Sequence variants of a minibinder against an ASCH domain-containing protein

The target is an ASCH domain-containing protein from Actinomycetes.

Target sequence: MRGEEEARAVADGPPDKIRTPRSVRVRSMNLYRRYFDLVADGSKTIEVRVQYPKLRDLAAGDYIRFTCGGDDALTKVKRVARYRSFEELLDTEGHEKVDPTSPRDQQSTAIRRIYGPEKEALGVLAIEIELVATT

Starting binder sequence: QPEDELTEAEVIIFFLMLKILGGDDYYEPLEDDEDDQYAYGNGDKRMVLTSAKFMEISREAMAKLAELLNQ

Folding the sequences together gives this model.
């Protein structure tokens, strides 16, 4: 019984990690110009969305191409976190990561105008993104 | 047959190639009635990028570039 544990220690290591993904999911999302410019300059690192069914499988390692007019920004999803409210999200993540140019209370008001209060009850997502490329 | 694998570098190249080709045509719409009503930029889209799709897009991008170089 102890020999098997020693053999596993000697041959330790899980199966080799896949060094490249078998495939990769890429989403495309439009943004208002103001928010697109913040993504494209790297200062907005958190995108905020309501937890619609289509977003339930969004995960770290996926990519999002943000678009605005003819401009594109490719980002990598680093983390997806759920919150019960926009205020909880902004307070926990840091409102400056969502929009460094707007005070926290103005941000929550603006987000609620976009989605309305019924949508907040679905849950809200903080999508942490890392800018990869722009065109 | 095993799925082809892609690196981040290949995703970046795909992203650039799609700019040349007119990017939105290669994505599939995500259907969600509530998103269509309320989200800015409704019409979110998705694709699963495989090596086979990457090679297809690469061939199309190279043909387009050759066409542009002959103008």
């Amino acid at each position: 019984m102890r020999g098997e544990e020693e053999a596993r220690a000697v041959a330790d290591g899980p199966p080799d990690k896949i060094r490249t993904p078998r495939s990769v999911r890429v989403r495309s999302m439009n943004l208002y110009r103001r928010y697109f410019d913040l993504v494209a300059d790297g200062s907005k690192t958190i995108e905020v969305r309501v937890q619609y069914p289509k977003l339930r499988d969004l995960a770290a390692g996926d990519y999002i191409r943000f678009t605005c007019g003819g401009d594109d920004a490719l980002t990598k999803v680093k983390r997806v976190a759920r919150y019960r409210s926009f205020e909880e999200l902004l307070d926990t993540e840091g409102h400056e990561k969502v929009d460094p140019t707007s005070p926290r209370d103005q941000q929550s008001t603006a987000i609620r105008r976009i989605y309305g209060p019924e949508k907040e009850a679905l849950g809200v997502l903080a999508i942490e993104i890392e800018l990869v490329a722009t065109t | 047959q095993p799925e082809d694998e892609l690196t981040e570098a290949e995703v970046i190249i795909f992203f650039l190639m799609l700019k040349i080709l007119g990017g939105d045509d290669y994505y599939e719409p995500l259907e969600d009635d509530e998103d269509d009503q309320y989200a800015y930029g409704n019409g979110d889209k998705r694709m699963v990028l495989t090596s086979a799709k990457f090679m297809e897009i690469s061939r199309e991008a190279m043909a387009k570039l050759a066409e542009l170089l002959n103008q």

All structures here are computed, and the effect of each swap is inferred from the modelled interface rather than measured.

1. The first trial makes p.Glu8Phe in the binder's first helix, where Glu8 hydrogen-bonds to and rests against target Tyr63 and forms a salt bridge with target Lys76. The swap is predicted to be neutral, so the starting design remains the current lead. Phe8 lies against target Tyr63 and Val132, and this nonpolar contact may offset the lost polar ones.

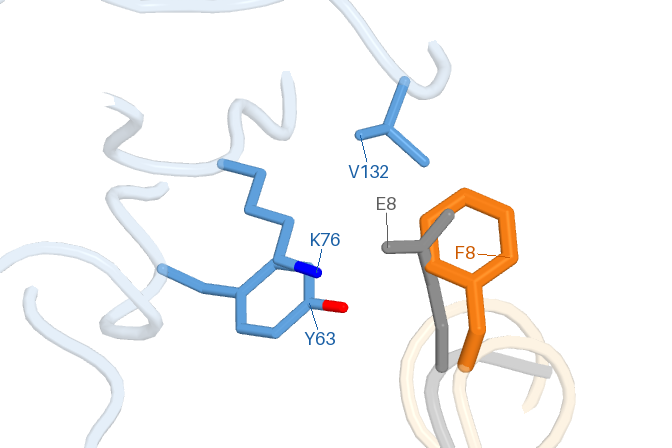
Binder p.Glu8Phe, with the old side chain in gray, the new one in orange, and target Tyr63, Lys76 and Val132 in blue. Each close-up shows one of several predicted models, with close polar atoms joined by dashes; the text counts only contacts that most of the models share.

2. Binder Gly41, a loop residue with no stable target contact, receives p.Gly41Tyr. This is predicted to be strongly deleterious and is dropped. The variant cannot be placed reliably on the target, so contacts offer no explanation. Possibly the loop needs glycine's backbone freedom or lacks room for a ring.

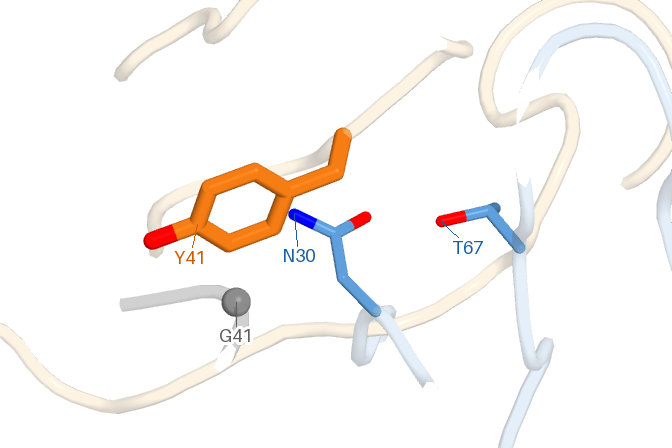
Binder p.Gly41Tyr near target Asn30 and Thr67, with the variant superimposed on the earlier design's pose.

3. In the same loop, p.Tyr38Arg replaces a tyrosine that leans on target Lys119. Predicted to be beneficial, the variant becomes the current lead. Arg38 has no lasting target contact, but binder Asp35 and Asp36 gain salt bridges to target Lys119 and Lys54, respectively. Binder Tyr40 trades contact with target Tyr32 for a backbone hydrogen bond to target Asn30. The benefit probably comes from the loop settling differently.

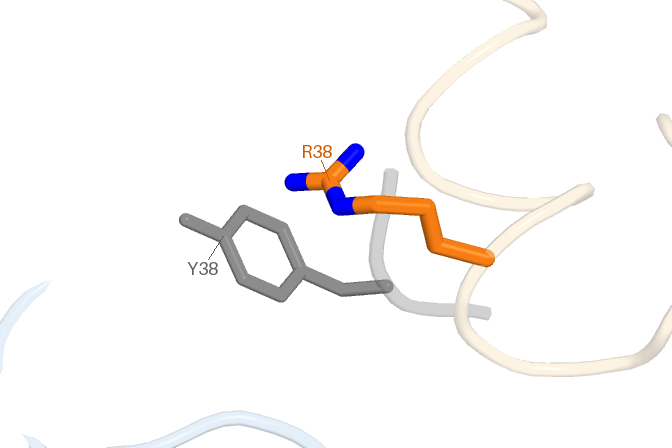
Binder p.Tyr38Arg, with the old binder superimposed on the new pose.

4. The swap p.Lys19Ser shortens a first-helix lysine that pairs with target Asp72, hydrogen-bonds to the backbone of target Gly70 and touches target Thr135. It is predicted to be deleterious, and Lys19 stays. Ser19 holds no contact with the target, likely because it has neither the reach nor the charge to engage the aspartate.

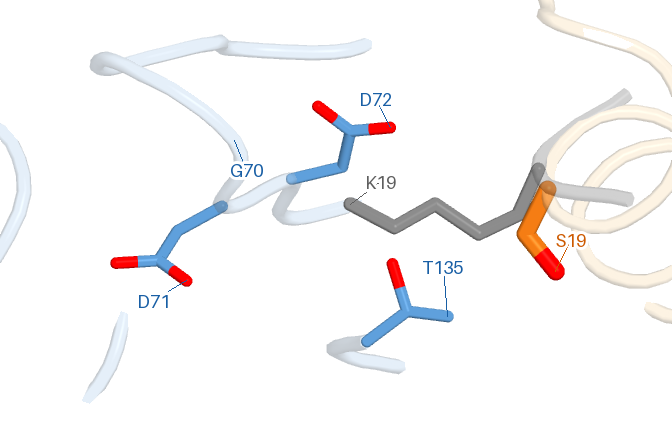
Binder p.Lys19Ser beside target Gly70, Asp71, Asp72 and Thr135.

5. Next, p.Gln37Pro changes a binder loop residue that makes no persistent target contact. The change is predicted to be beneficial and joins Arg38 in the current lead. Pro37 makes no persistent contact either, while binder Tyr40 regains target Tyr32 and loses a hydrogen bond to target Tyr115, and binder Asn42 leaves target Asn30. Proline restricts the backbone, so it may favor a loop shape that suits the target.

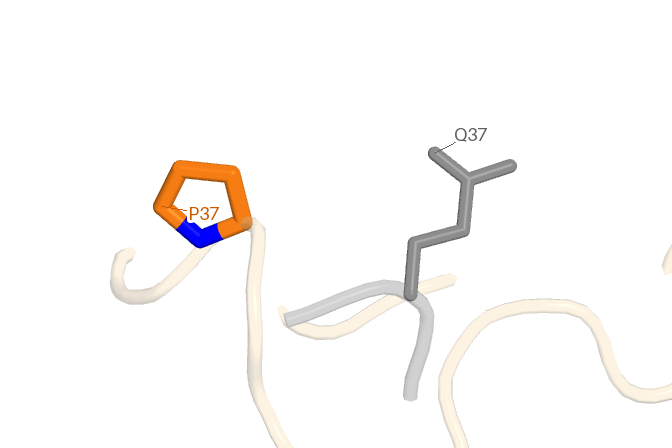
Binder p.Gln37Pro, with the old binder overlaid on the new pose.

6. This trial combines p.Val11Ala, p.Ile12Ala and p.Phe15Tyr in the first helix. Val11 contacts target Tyr63 and Leu74, Ile12 contacts target Val132, and Phe15 sits among target Arg65, Asp72 to Leu74 and Ala133 to Thr135. The set is predicted to be strongly deleterious and is discarded. The alanines only graze the target, Tyr15 hydrogen-bonds to target Asp72 and Thr135 but leaves target Arg65 and Ala73, and binder Leu6 and Glu8 lose contacts too. Poorer nonpolar packing is a likely cause, though no single swap can be blamed.

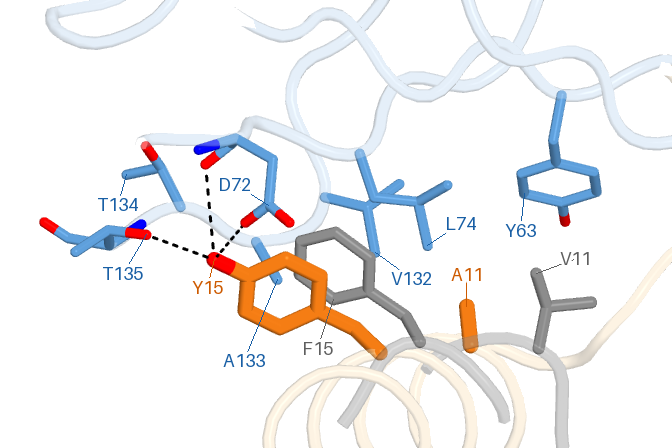
Binder p.Phe15Tyr and p.Val11Ala with target Tyr63, Asp72, Leu74 and Val132 to Thr135.

7. On its own, p.Val11Phe enlarges the helix residue that meets target Tyr63 and Leu74. The effect is predicted to be strongly deleterious, leaving the current lead unchanged. Phe11 touches target Val24, Val26 and Tyr63, while binder Glu8 loses target Tyr63 and binder Leu6 loses its packing against target Ser23. A rigid, bulky ring may disturb how the helix sits.

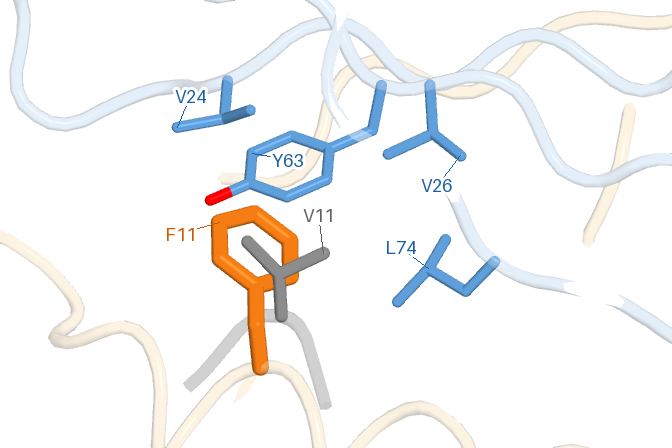
Binder p.Val11Phe among target Val24, Val26, Tyr63 and Leu74.

8. On the binder's strand, p.Val48Glu replaces a valine that only brushes target Ser23, Val24 and Arg25. It is predicted to be neutral and is not kept. Glu48 rests against and hydrogen-bonds to target Ser23, and binder Asp32 gains a salt bridge to target Lys54. Such polar contacts may do little more than replace interactions with water.

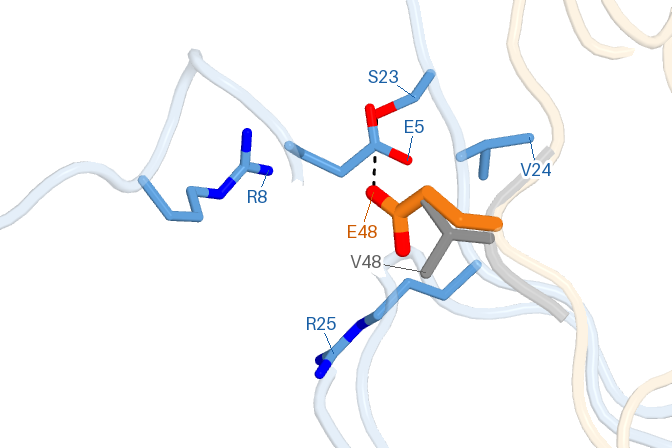
Binder p.Val48Glu with target Glu5, Arg8 and Ser23 to Arg25.

9. Here p.Leu6Phe, p.Val11Met and p.Arg38Tyr come together. Loop residue Leu6 lies along target Arg22, Ser23 and Val24, with a backbone hydrogen bond to that serine. Val11 meets target Tyr63 and Leu74, and Arg38 has no stable partner. The combination is predicted to be beneficial and becomes the current lead. Phe6 keeps the same neighbors without the hydrogen bond, and Met11 contacts target Val24 and Tyr63. Tyr38 now nestles against target Asn30, Leu31, Tyr32, Arg49 and Tyr115, and backbone hydrogen bonds link it to target Asn30 and binder Pro37 to target Tyr32. Flexible methionine may fit where phenylalanine does not, and Pro37 may help tyrosine reach a site it misses in the starting design, but no swap is isolated. Binder Glu8 again loses target Tyr63, so that loss alone is unlikely to explain trial 7.

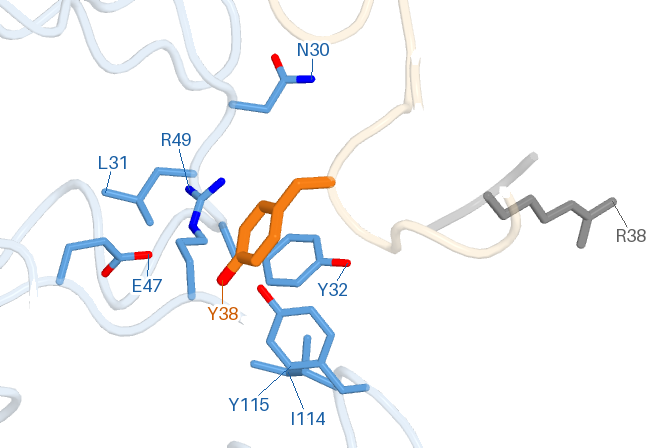
Binder p.Arg38Tyr with target Asn30 to Tyr32, Arg49 and Tyr115, the old binder being overlaid on the new pose.

10. With p.Phe14Met, the first helix gives up a ring that rests on target Val26. The result is predicted to be neutral, and Phe14 stays. Met14 covers the same valine, with small contact shifts elsewhere, suggesting that a sizable nonpolar side chain is enough here.

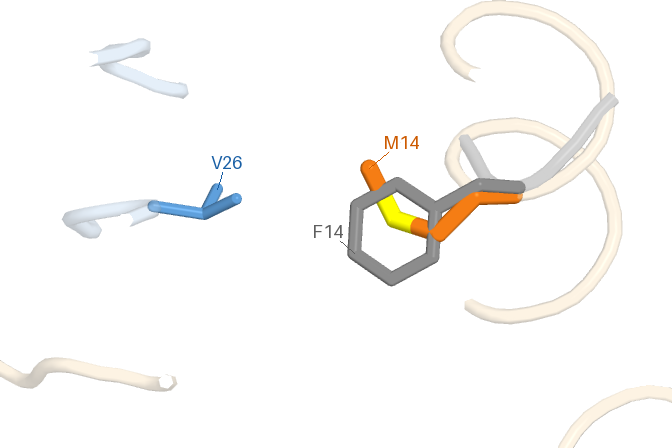
Binder p.Phe14Met next to target Val26.

11. Binder Leu16, in the same helix, scarcely reaches target Thr135, and p.Leu16Phe enlarges it. This is predicted to be neutral and is set aside. Phe16 does settle against the threonine, but contact with the very end of the target chain probably adds little.

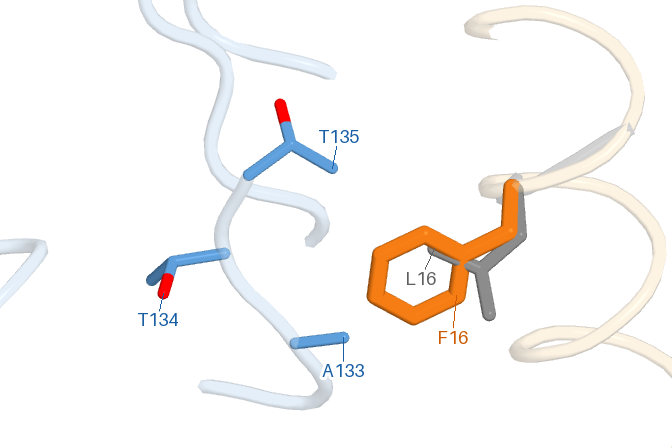
Binder p.Leu16Phe beside target Ala133, Thr134 and Thr135.

12. The loop swap p.Tyr40Leu replaces a residue that touches target Asn30 and Tyr32 and has a backbone hydrogen bond to that asparagine. It is predicted to be neutral, so Tyr40 remains. Leu40 touches both residues without that bond, while binder Ala39 and Asn42 gain backbone hydrogen bonds to target Asn30. The neighbors appear to compensate.

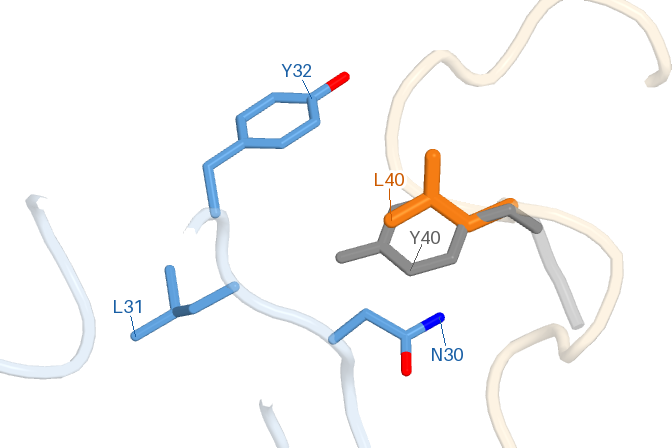
Binder p.Tyr40Leu with target Asn30, Leu31 and Tyr32.

13. This trial joins p.Ile12Val, p.Tyr27Phe and p.Arg46Glu. Helix residue Ile12 touches target Val132, loop residue Tyr27 touches target Val26, Ser28 and Arg65, and strand residue Arg46 pairs with target Asp57 while lying near the like charge of target Arg27. Together the swaps are predicted to be neutral, and none is carried forward. Val12 only skims target Val132 and Ala133, Phe27 keeps the tyrosine's contacts, and Glu46 rests on target Arg25 and Arg27, forming a salt bridge with the latter. Gains and losses may cancel, or each may be small.

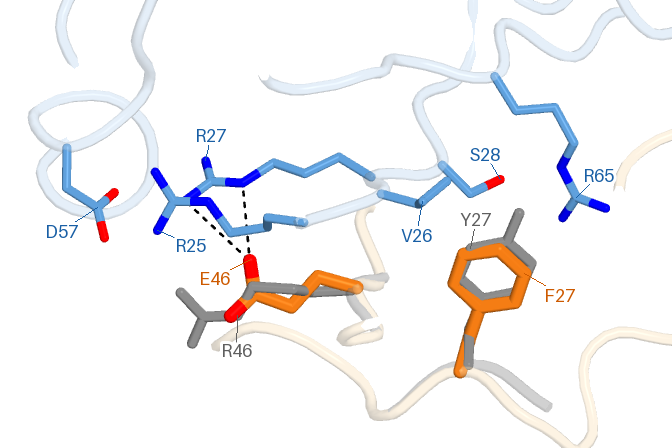
Binder p.Tyr27Phe and p.Arg46Glu with target Arg25 to Ser28, Asp57 and Arg65.

14. The swap p.Tyr27Ala removes the loop ring lying on target Val26, Ser28 and Arg65. Its effect is predicted to be neutral, and the current lead stands. Ala27 has no stable target contact, so the ring seems dispensable. Binder Lys45 also moves away from target Ser28 and Arg65, and relief of repulsion from that arginine could mask a loss.

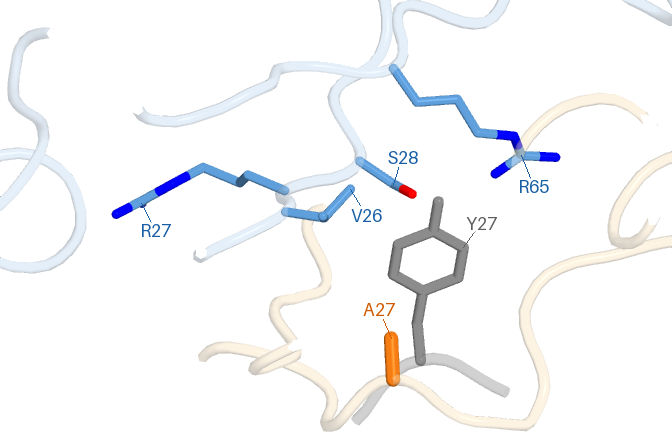
Binder p.Tyr27Ala near target Val26, Arg27, Ser28 and Arg65.

15. Just before the binder's strand, p.Asp44Ser replaces an aspartate that contacts target Met29 and forms a salt bridge with target Lys54. Predicted to be neutral, it is not retained. Ser44 still touches the lysine but cannot pair with its charge. The bridge may be redundant, since binder Asp36 also pairs with target Lys54 in the current lead.

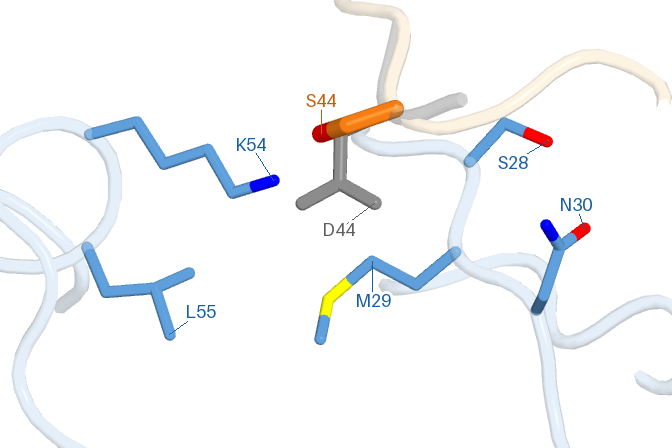
Binder p.Asp44Ser with target Ser28 to Asn30, Lys54 and Leu55.

16. Binder Tyr38, lodged against target Asn30, Leu31, Tyr32, Arg49 and Tyr115, undergoes p.Tyr38Met. The swap is predicted to be neutral, and tyrosine stays. Met38 keeps the backbone hydrogen bond to target Asn30 and contacts target Tyr32, Arg49, Ile114 and Tyr115, although binder Pro37 and Asp44 lose some contacts. A long nonpolar side chain apparently fills this site about as well as a ring.

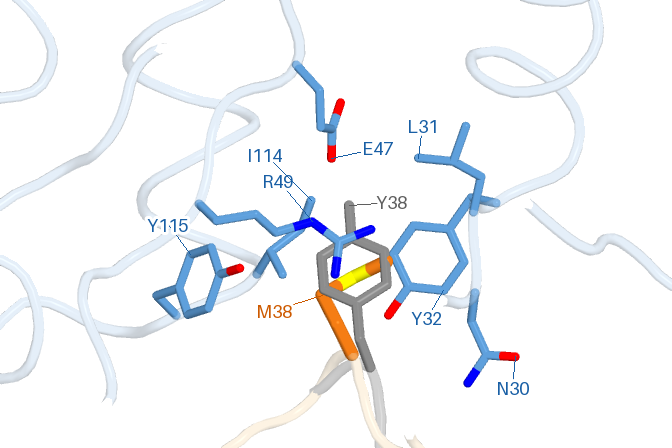
Binder p.Tyr38Met among target Asn30 to Tyr32, Arg49, Ile114 and Tyr115.

17. In the binder's long loop, p.Asp33His changes a residue that leans on target Tyr52. This is predicted to be neutral and is not adopted. His33 spreads over target Tyr52, Pro53 and Lys54, but the added contact may only balance the removal of a negative charge near that lysine.

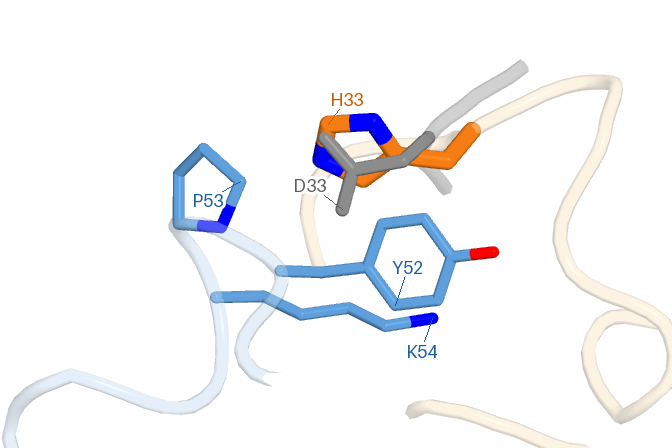
Binder p.Asp33His beside target Tyr52, Pro53 and Lys54.

The best design overall is the one from trial 9. It differs from the start by p.Leu6Phe, p.Val11Met and p.Gln37Pro, with position 38 back at tyrosine. Its interface is modelled with confidence and is predicted to be far better than the starting one.

Final binder sequence: QPEDEFTEAEMIIFFLMLKILGGDDYYEPLEDDEDDPYAYGNGDKRMVLTSAKFMEISREAMAKLAELLNQ

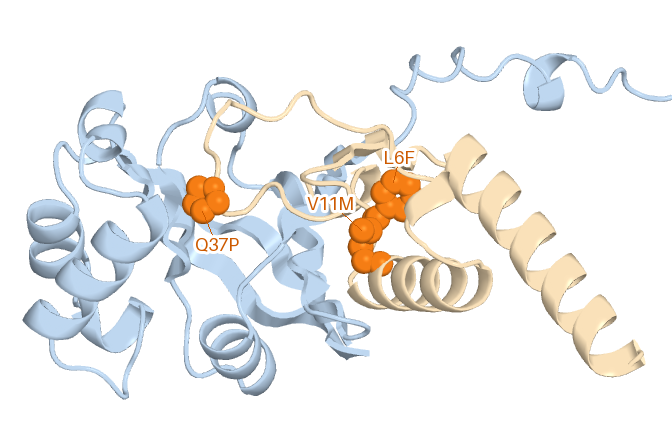
The final complex, with the target in pale blue, the binder in pale orange and side chains that differ from the start as orange spheres.

The predictions favor a binder whose strand, through Lys45, Met47 and Leu49, pairs backbone to backbone with target Ser28, Val26 and Val24, beside a helix with a nonpolar face. In the best design, binder Phe6 and Met11 cover target Val24, binder Ile12 meets target Val132, and binder Phe15 sits by target Leu74 and Ala133. Phenylalanine or methionine serves at position 14, and a long, positive side chain at 19 is favored opposite target Asp72.

In the binder's loop, the predictions favor proline at 37 and glycine at 41. With that proline present, tyrosine or methionine at 38 suits the site by target Tyr32 and Tyr115. The swaps tried at binder positions 8, 16, 27, 33, 40, 44 and 48 make little predicted difference, even when they add contacts. The predictions argue against phenylalanine at 11, serine at 19, tyrosine at 41, and the combination of alanines at 11 and 12 with tyrosine at 15.